Biochemist: The target is a bacterial DUF5678 domain-containing protein: MKLPTTNEEMEAIYNRYVKPLEGQYWGKFVAVCLDGRVLLGDDELQLFQEALHQFGSGNFVMMRVGLKAVGKIR

The starting binder is an antibody Fv: VH: QVQLVQSGAEVKKPGSSVKVSCKASGGSFSDYSISWVRQAPGQGLEWMGRIIPILDLTNYAQKFQGRVTITADKSTSTAYMELSSLRSEDTAVYYCARSIGSDKFILLDLAMGVWGQGTAVTVSS VL: DIQMTQSPSSLSASVGDRVTITCRASQSIGSSLSWYQQKPGKAPKLLIYAASSLQSGVPSRFSGSGSGTDFTLTITSLQPEDFATYYCQQYLGFPWTFGQGTKVEIK

Where does it sit?

Structural biologist: Across the target's strand from Gly36 to Gly41 and the flanking helical stretches, Arg16 to Tyr25 and Gln46 to Phe55. All structures and outcomes here are computed, not measured in an assay. H: and L: mark the antibody's heavy and light chains, each numbered sequentially; unprefixed residues are the target's. Each variant is compared with the template, the best design so far.

Biochemist: What does H:p.Phe105Leu + L:p.Phe94Leu do?

Structural biologist: H:Phe105, in CDR-H3, packs against Leu39, Gln46, Leu47 and Glu50, and L:Phe94, in CDR-L3, against Arg37. The pair is predicted to be very harmful. No reliable pose emerges; either lost ring could be responsible.

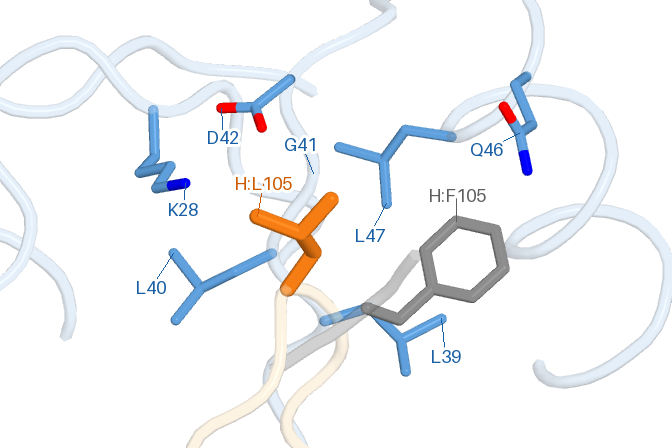
H:p.Phe105Leu near Leu39, Gln46 and Leu47, with the old side chain gray, the new one orange and target residues blue. Each close-up shows one of several predicted models, with close polar atoms joined by dashes; the description keeps to bonds found in a majority of the models.

Biochemist: And H:p.Lys104Tyr?

Structural biologist: This CDR-H3 lysine only grazes Leu40, Gly41, Asp42 and Gln46. The change is predicted to be severely harmful, leaving the pose uncertain. A flexible cation may suit the neighborhood of Asp42 better than a bulky ring.

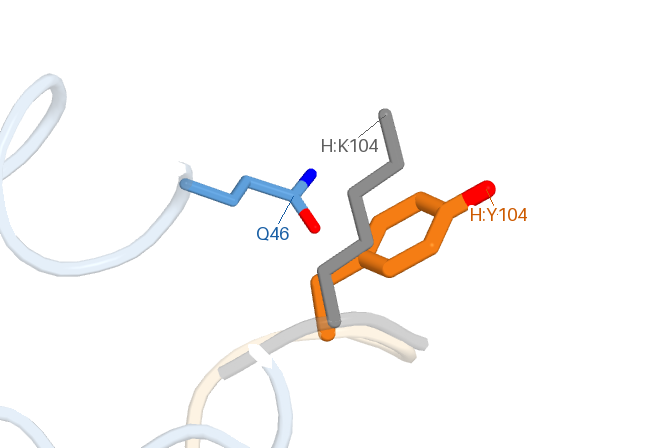
H:p.Lys104Tyr beside Gln46.

Biochemist: What about H:p.Asp31Ser + H:p.Phe105Lys?

Structural biologist: H:Asp31, in CDR-H1, hydrogen-bonds to Tyr25 and rests against it; H:Phe105 covers the Leu39 and Leu47 patch. Together the changes are predicted to be very harmful. The complex cannot be placed reliably. Burying a charge among leucines is plausibly costly, but the serine may contribute.

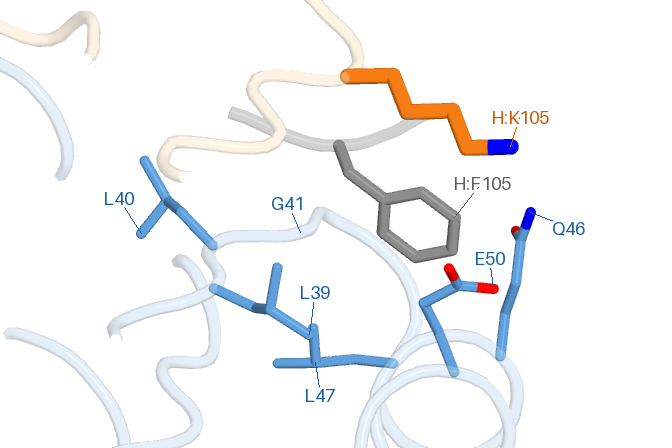
H:p.Phe105Lys with Leu39, Gln46, Leu47 and Glu50.

Biochemist: How does H:p.Leu110Phe fare?

Structural biologist: The CDR-H3 leucine just brushes Gln54, and replacing it is predicted to be strongly harmful. The ring packs against Gln54, but H:Leu107 loses Val38, suggesting that the added bulk displaces the loop.

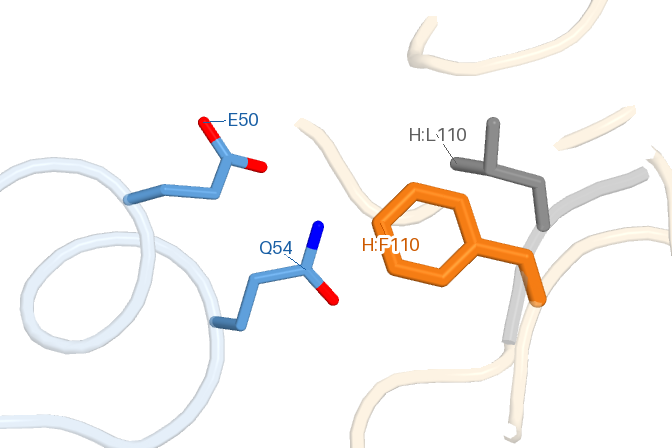
H:p.Leu110Phe near Glu50 and Gln54.

Biochemist: What happens with H:p.Leu107Met?

Structural biologist: H:Leu107 nestles among Leu21, Val38 and Leu40. Methionine is predicted to be harmful. It trades these for Leu39, although L:Tyr91 gains a backbone hydrogen bond to Arg37. Branched leucine probably fits this hydrophobic cluster better.

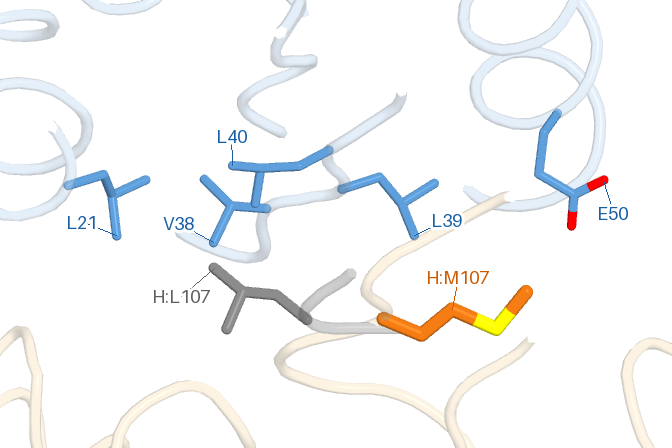
H:p.Leu107Met among Leu21, Val38, Leu39 and Leu40.

Biochemist: And H:p.Ile106Pro + L:p.Leu92Arg?

Structural biologist: H:Ile106 lies against Tyr25 and Lys28 and shares a backbone hydrogen bond with Leu40. The backbone of L:Leu92 bonds to Arg37. This combination is predicted to be helpful and becomes the template.

Both bonds survive. Proline packs against Tyr25 and Leu40, while arginine reaches the backbone of His53 and Gln54. H:Asp31 stops packing on Tyr25 but adds a hydrogen bond to Gln24, and H:Lys104 gains one to Gln46. Proline may stiffen the loop and arginine may cap the helix end, though this variant cannot apportion credit.

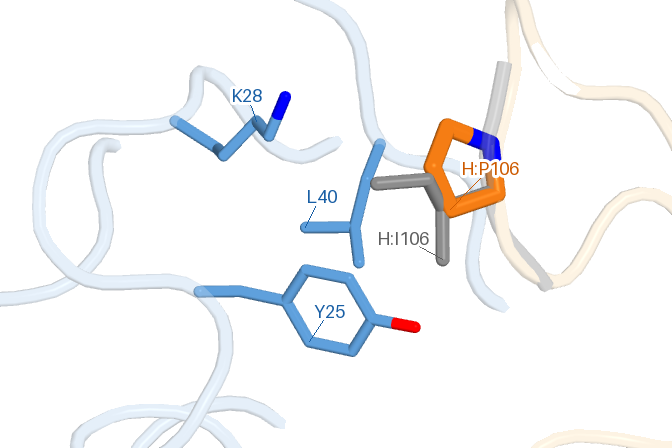
H:p.Ile106Pro with Tyr25, Lys28 and Leu40.

Biochemist: What of H:p.Arg50Tyr + H:p.Leu107Phe?

Structural biologist: H:Arg50, in CDR-H2, skims Arg37; H:Leu107 occupies its hydrophobic cluster. The two changes are predicted to be very harmful. Tyrosine also skims Arg37, and phenylalanine keeps the cluster while adding Tyr25. Crowding is possible, but the contacts don't explain the decline.

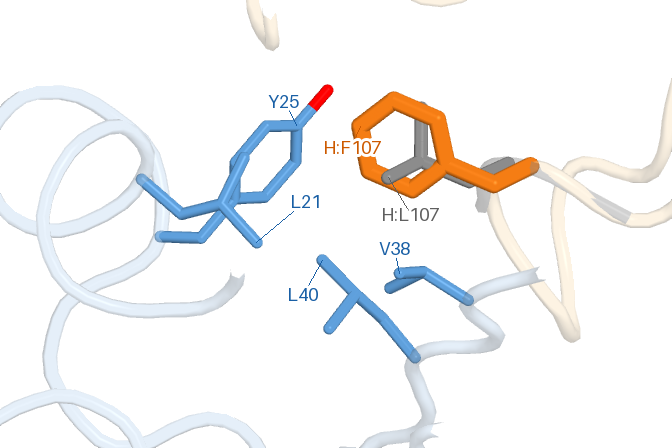
H:p.Leu107Phe among Leu21, Tyr25, Val38 and Leu40.

Biochemist: How about H:p.Lys104Arg + H:p.Leu108Met?

Structural biologist: H:Lys104 hydrogen-bonds to Gln46, and H:Leu108 lies against Leu39 and Gln54. Swapping both is predicted to be harmful. Methionine keeps its partners and adds Glu50, while arginine loses the hydrogen bond. That loss could matter, but neither change is isolated.

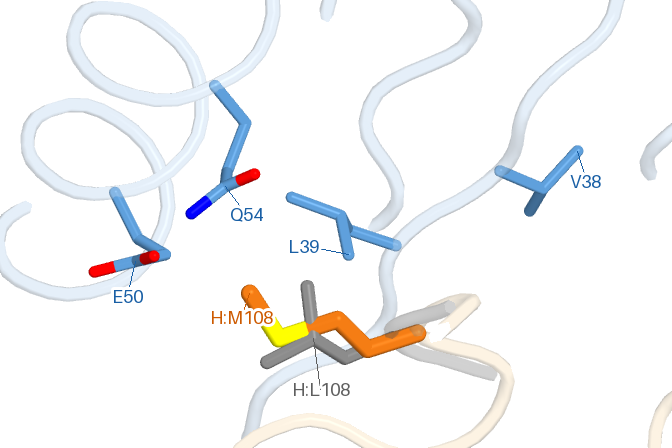
H:p.Leu108Met near Leu39, Glu50 and Gln54.

Biochemist: What does L:p.Arg92Ala do?

Structural biologist: The arginine bonds to Arg37 through its backbone and to the His53 and Gln54 main chain through its side chain. Alanine is predicted to be harmful. Only the Arg37 bond remains, suggesting that the long side chain's hydrogen bonds contribute in their own right.

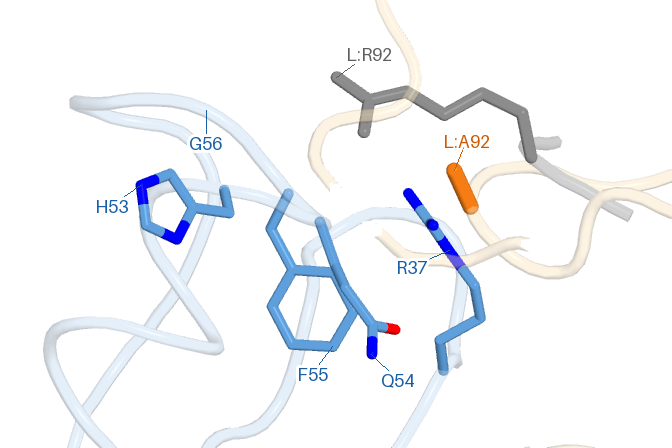
L:p.Arg92Ala with Arg37, His53 and Gln54.

Biochemist: And H:p.Leu107Trp?

Structural biologist: Here leucine contacts Leu21, Val38 and Leu40. Tryptophan is predicted to be severely harmful. No dependable pose results, probably because the double ring is too large for a space that suits leucine.

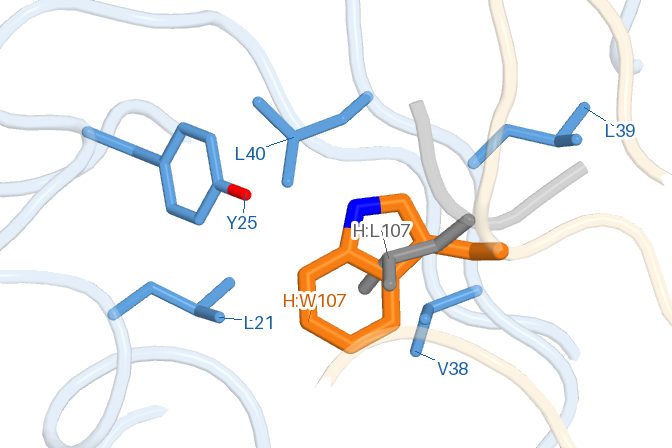
H:p.Leu107Trp among Leu21, Tyr25, Val38 and Leu40.

Biochemist: What about L:p.Tyr91Phe?

Structural biologist: This CDR-L3 tyrosine makes only glancing contact with Arg37. Removing its hydroxyl is predicted to be helpful, and the variant becomes the template. The residue's backbone now hydrogen-bonds to Arg37, so the benefit may be indirect, through a small shift of the loop.

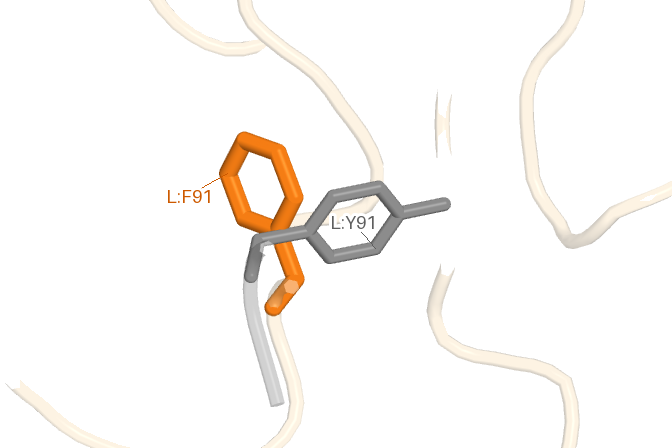
L:p.Tyr91Phe, with no target residue close enough to be drawn.

Biochemist: How does L:p.Ser31Val fare?

Structural biologist: The serine, in CDR-L1, hydrogen-bonds to His53. Valine is predicted to be harmless, with no clear gain, so the template stays. It merely brushes His53, suggesting that the bond is dispensable, perhaps because water can replace it.

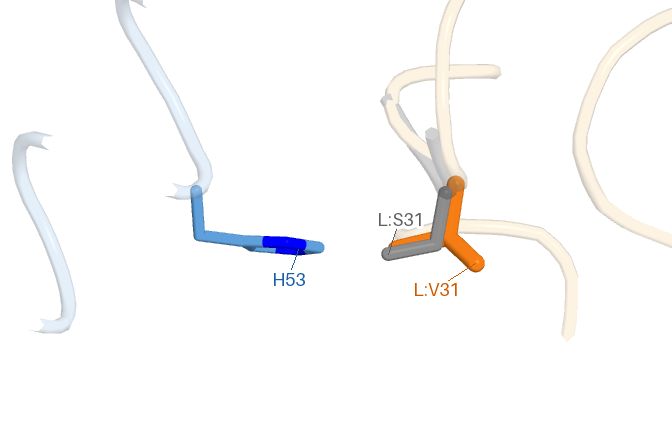
L:p.Ser31Val beside His53.

Biochemist: And H:p.Phe105Leu by itself?

Structural biologist: In this template the ring lies against Gln46, Leu47 and Glu50. Alone, the change is predicted to be very harmful. Leucine contacts Leu40 and Gly41 instead, and H:Lys104 loses its hold on Gln46, though L:Ser32 gains a hydrogen bond to Gln54. The broad ring apparently anchors the loop against this helix.

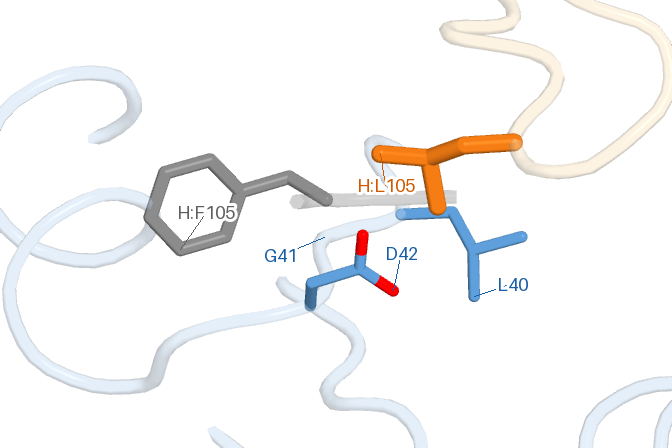
H:p.Phe105Leu near Leu40, Gly41 and Asp42, with the old binder laid onto the new pose.

Biochemist: What happens with H:p.Asn59His?

Structural biologist: This CDR-H2 asparagine hydrogen-bonds to the Asp35 backbone. The change is predicted to be harmless, leaving the template as it is. Histidine preserves the bond and packs against Gly36, which H:Leu57 gives up, while H:Ile54 gains Gln24. Either hydrogen-bond donor seems to serve.

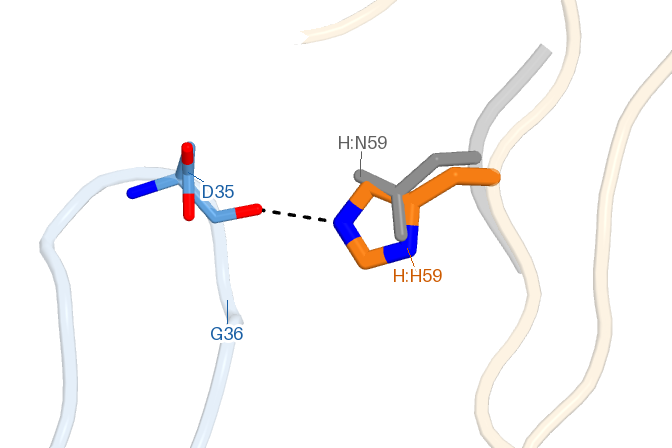
H:p.Asn59His with Asp35 and Gly36.

Biochemist: What of H:p.Leu57Val?

Structural biologist: The leucine, also in CDR-H2, rests on Tyr17 and Gly36. Valine is predicted to be helpful and enters the template. It keeps the same partners, so the contacts leave the gain unexplained.

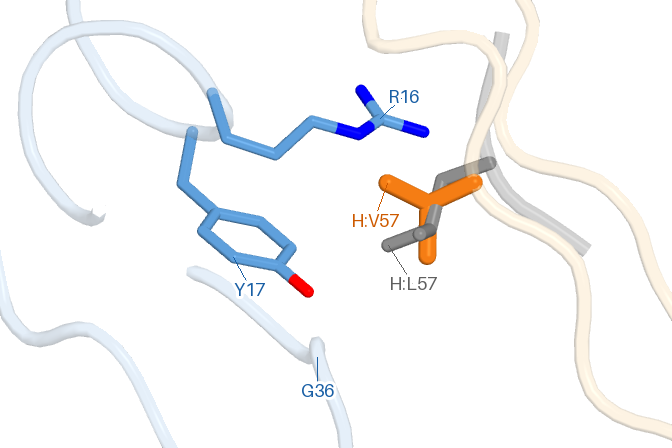
H:p.Leu57Val near Arg16, Tyr17 and Gly36.

Biochemist: And H:p.Asp31Gly + L:p.Trp96Tyr?

Structural biologist: H:Asp31 hydrogen-bonds to Gln24 and Tyr25, while L:Trp96, in CDR-L3, grazes Arg37. The pair is predicted to be strongly harmful. Glycine loses both bonds, and tyrosine still only grazes Arg37. H:Ile54 gains Gln24, but H:Leu107 loses Leu21 and L:Phe91 its Arg37 bond. The missing carboxylate is a plausible cause, though the smaller ring could also unsettle the loops.

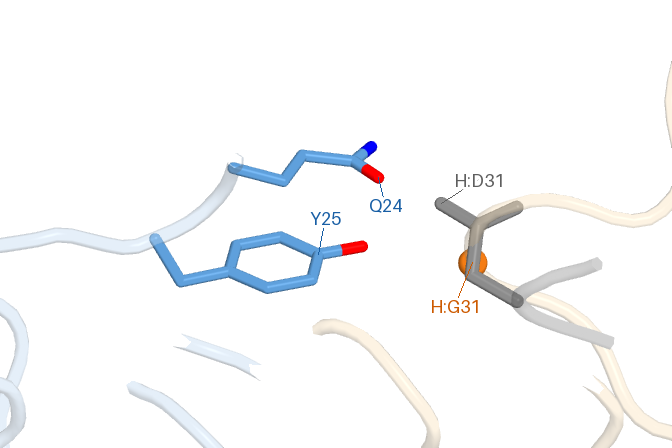
H:p.Asp31Gly beside Gln24 and Tyr25.

Biochemist: Which design is best overall?

Structural biologist: The one carrying H:p.Leu57Val + H:p.Ile106Pro + L:p.Tyr91Phe + L:p.Leu92Arg. It is predicted to be far better than the start, with a confidently modelled interface: VH: QVQLVQSGAEVKKPGSSVKVSCKASGGSFSDYSISWVRQAPGQGLEWMGRIIPILDVTNYAQKFQGRVTITADKSTSTAYMELSSLRSEDTAVYYCARSIGSDKFPLLDLAMGVWGQGTAVTVSS VL: DIQMTQSPSSLSASVGDRVTITCRASQSIGSSLSWYQQKPGKAPKLLIYAASSLQSGVPSRFSGSGSGTDFTLTITSLQPEDFATYYCQQFRGFPWTFGQGTKVEIK

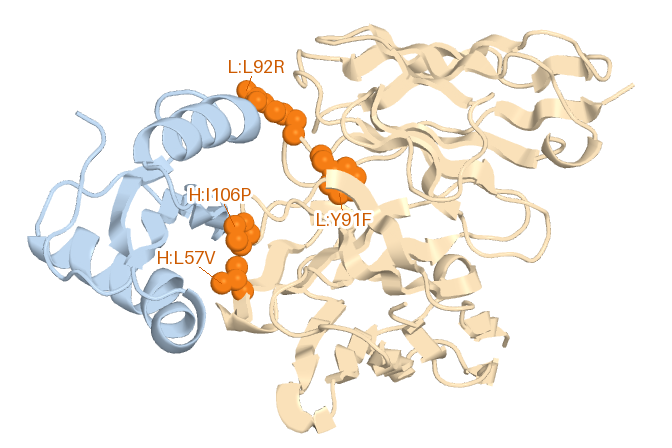
The whole final complex, with the target pale blue, the binder pale orange and side chains that differ from the start as orange spheres.

Biochemist: So what does this target want from a binder?

Structural biologist: The predictions favor a closely fitted, hydrophobic CDR-H3: phenylalanine at H:105 against Gln46, Leu47 and Glu50, and leucine at H:107 among Leu21, Val38 and Leu40. Between them, H:Pro106 keeps a backbone bond to Leu40. In CDR-H2, H:Leu55 covers the surface around Tyr17 and Leu21, with compact valine preferred at H:57.

Around this core they favor lysine at H:104 by Gln46, arginine at L:92 reaching the His53 backbone, and phenylalanine at L:91 with its backbone bonded to Arg37. Aspartate at H:31 looks worth keeping, though it changes only in pairs. L:31 tolerates valine and H:59 histidine.

They disfavor shrinking H:Phe105, replacing H:Leu107, truncating L:Arg92, and putting aromatic bulk at H:104 or H:110, even where it adds a contact.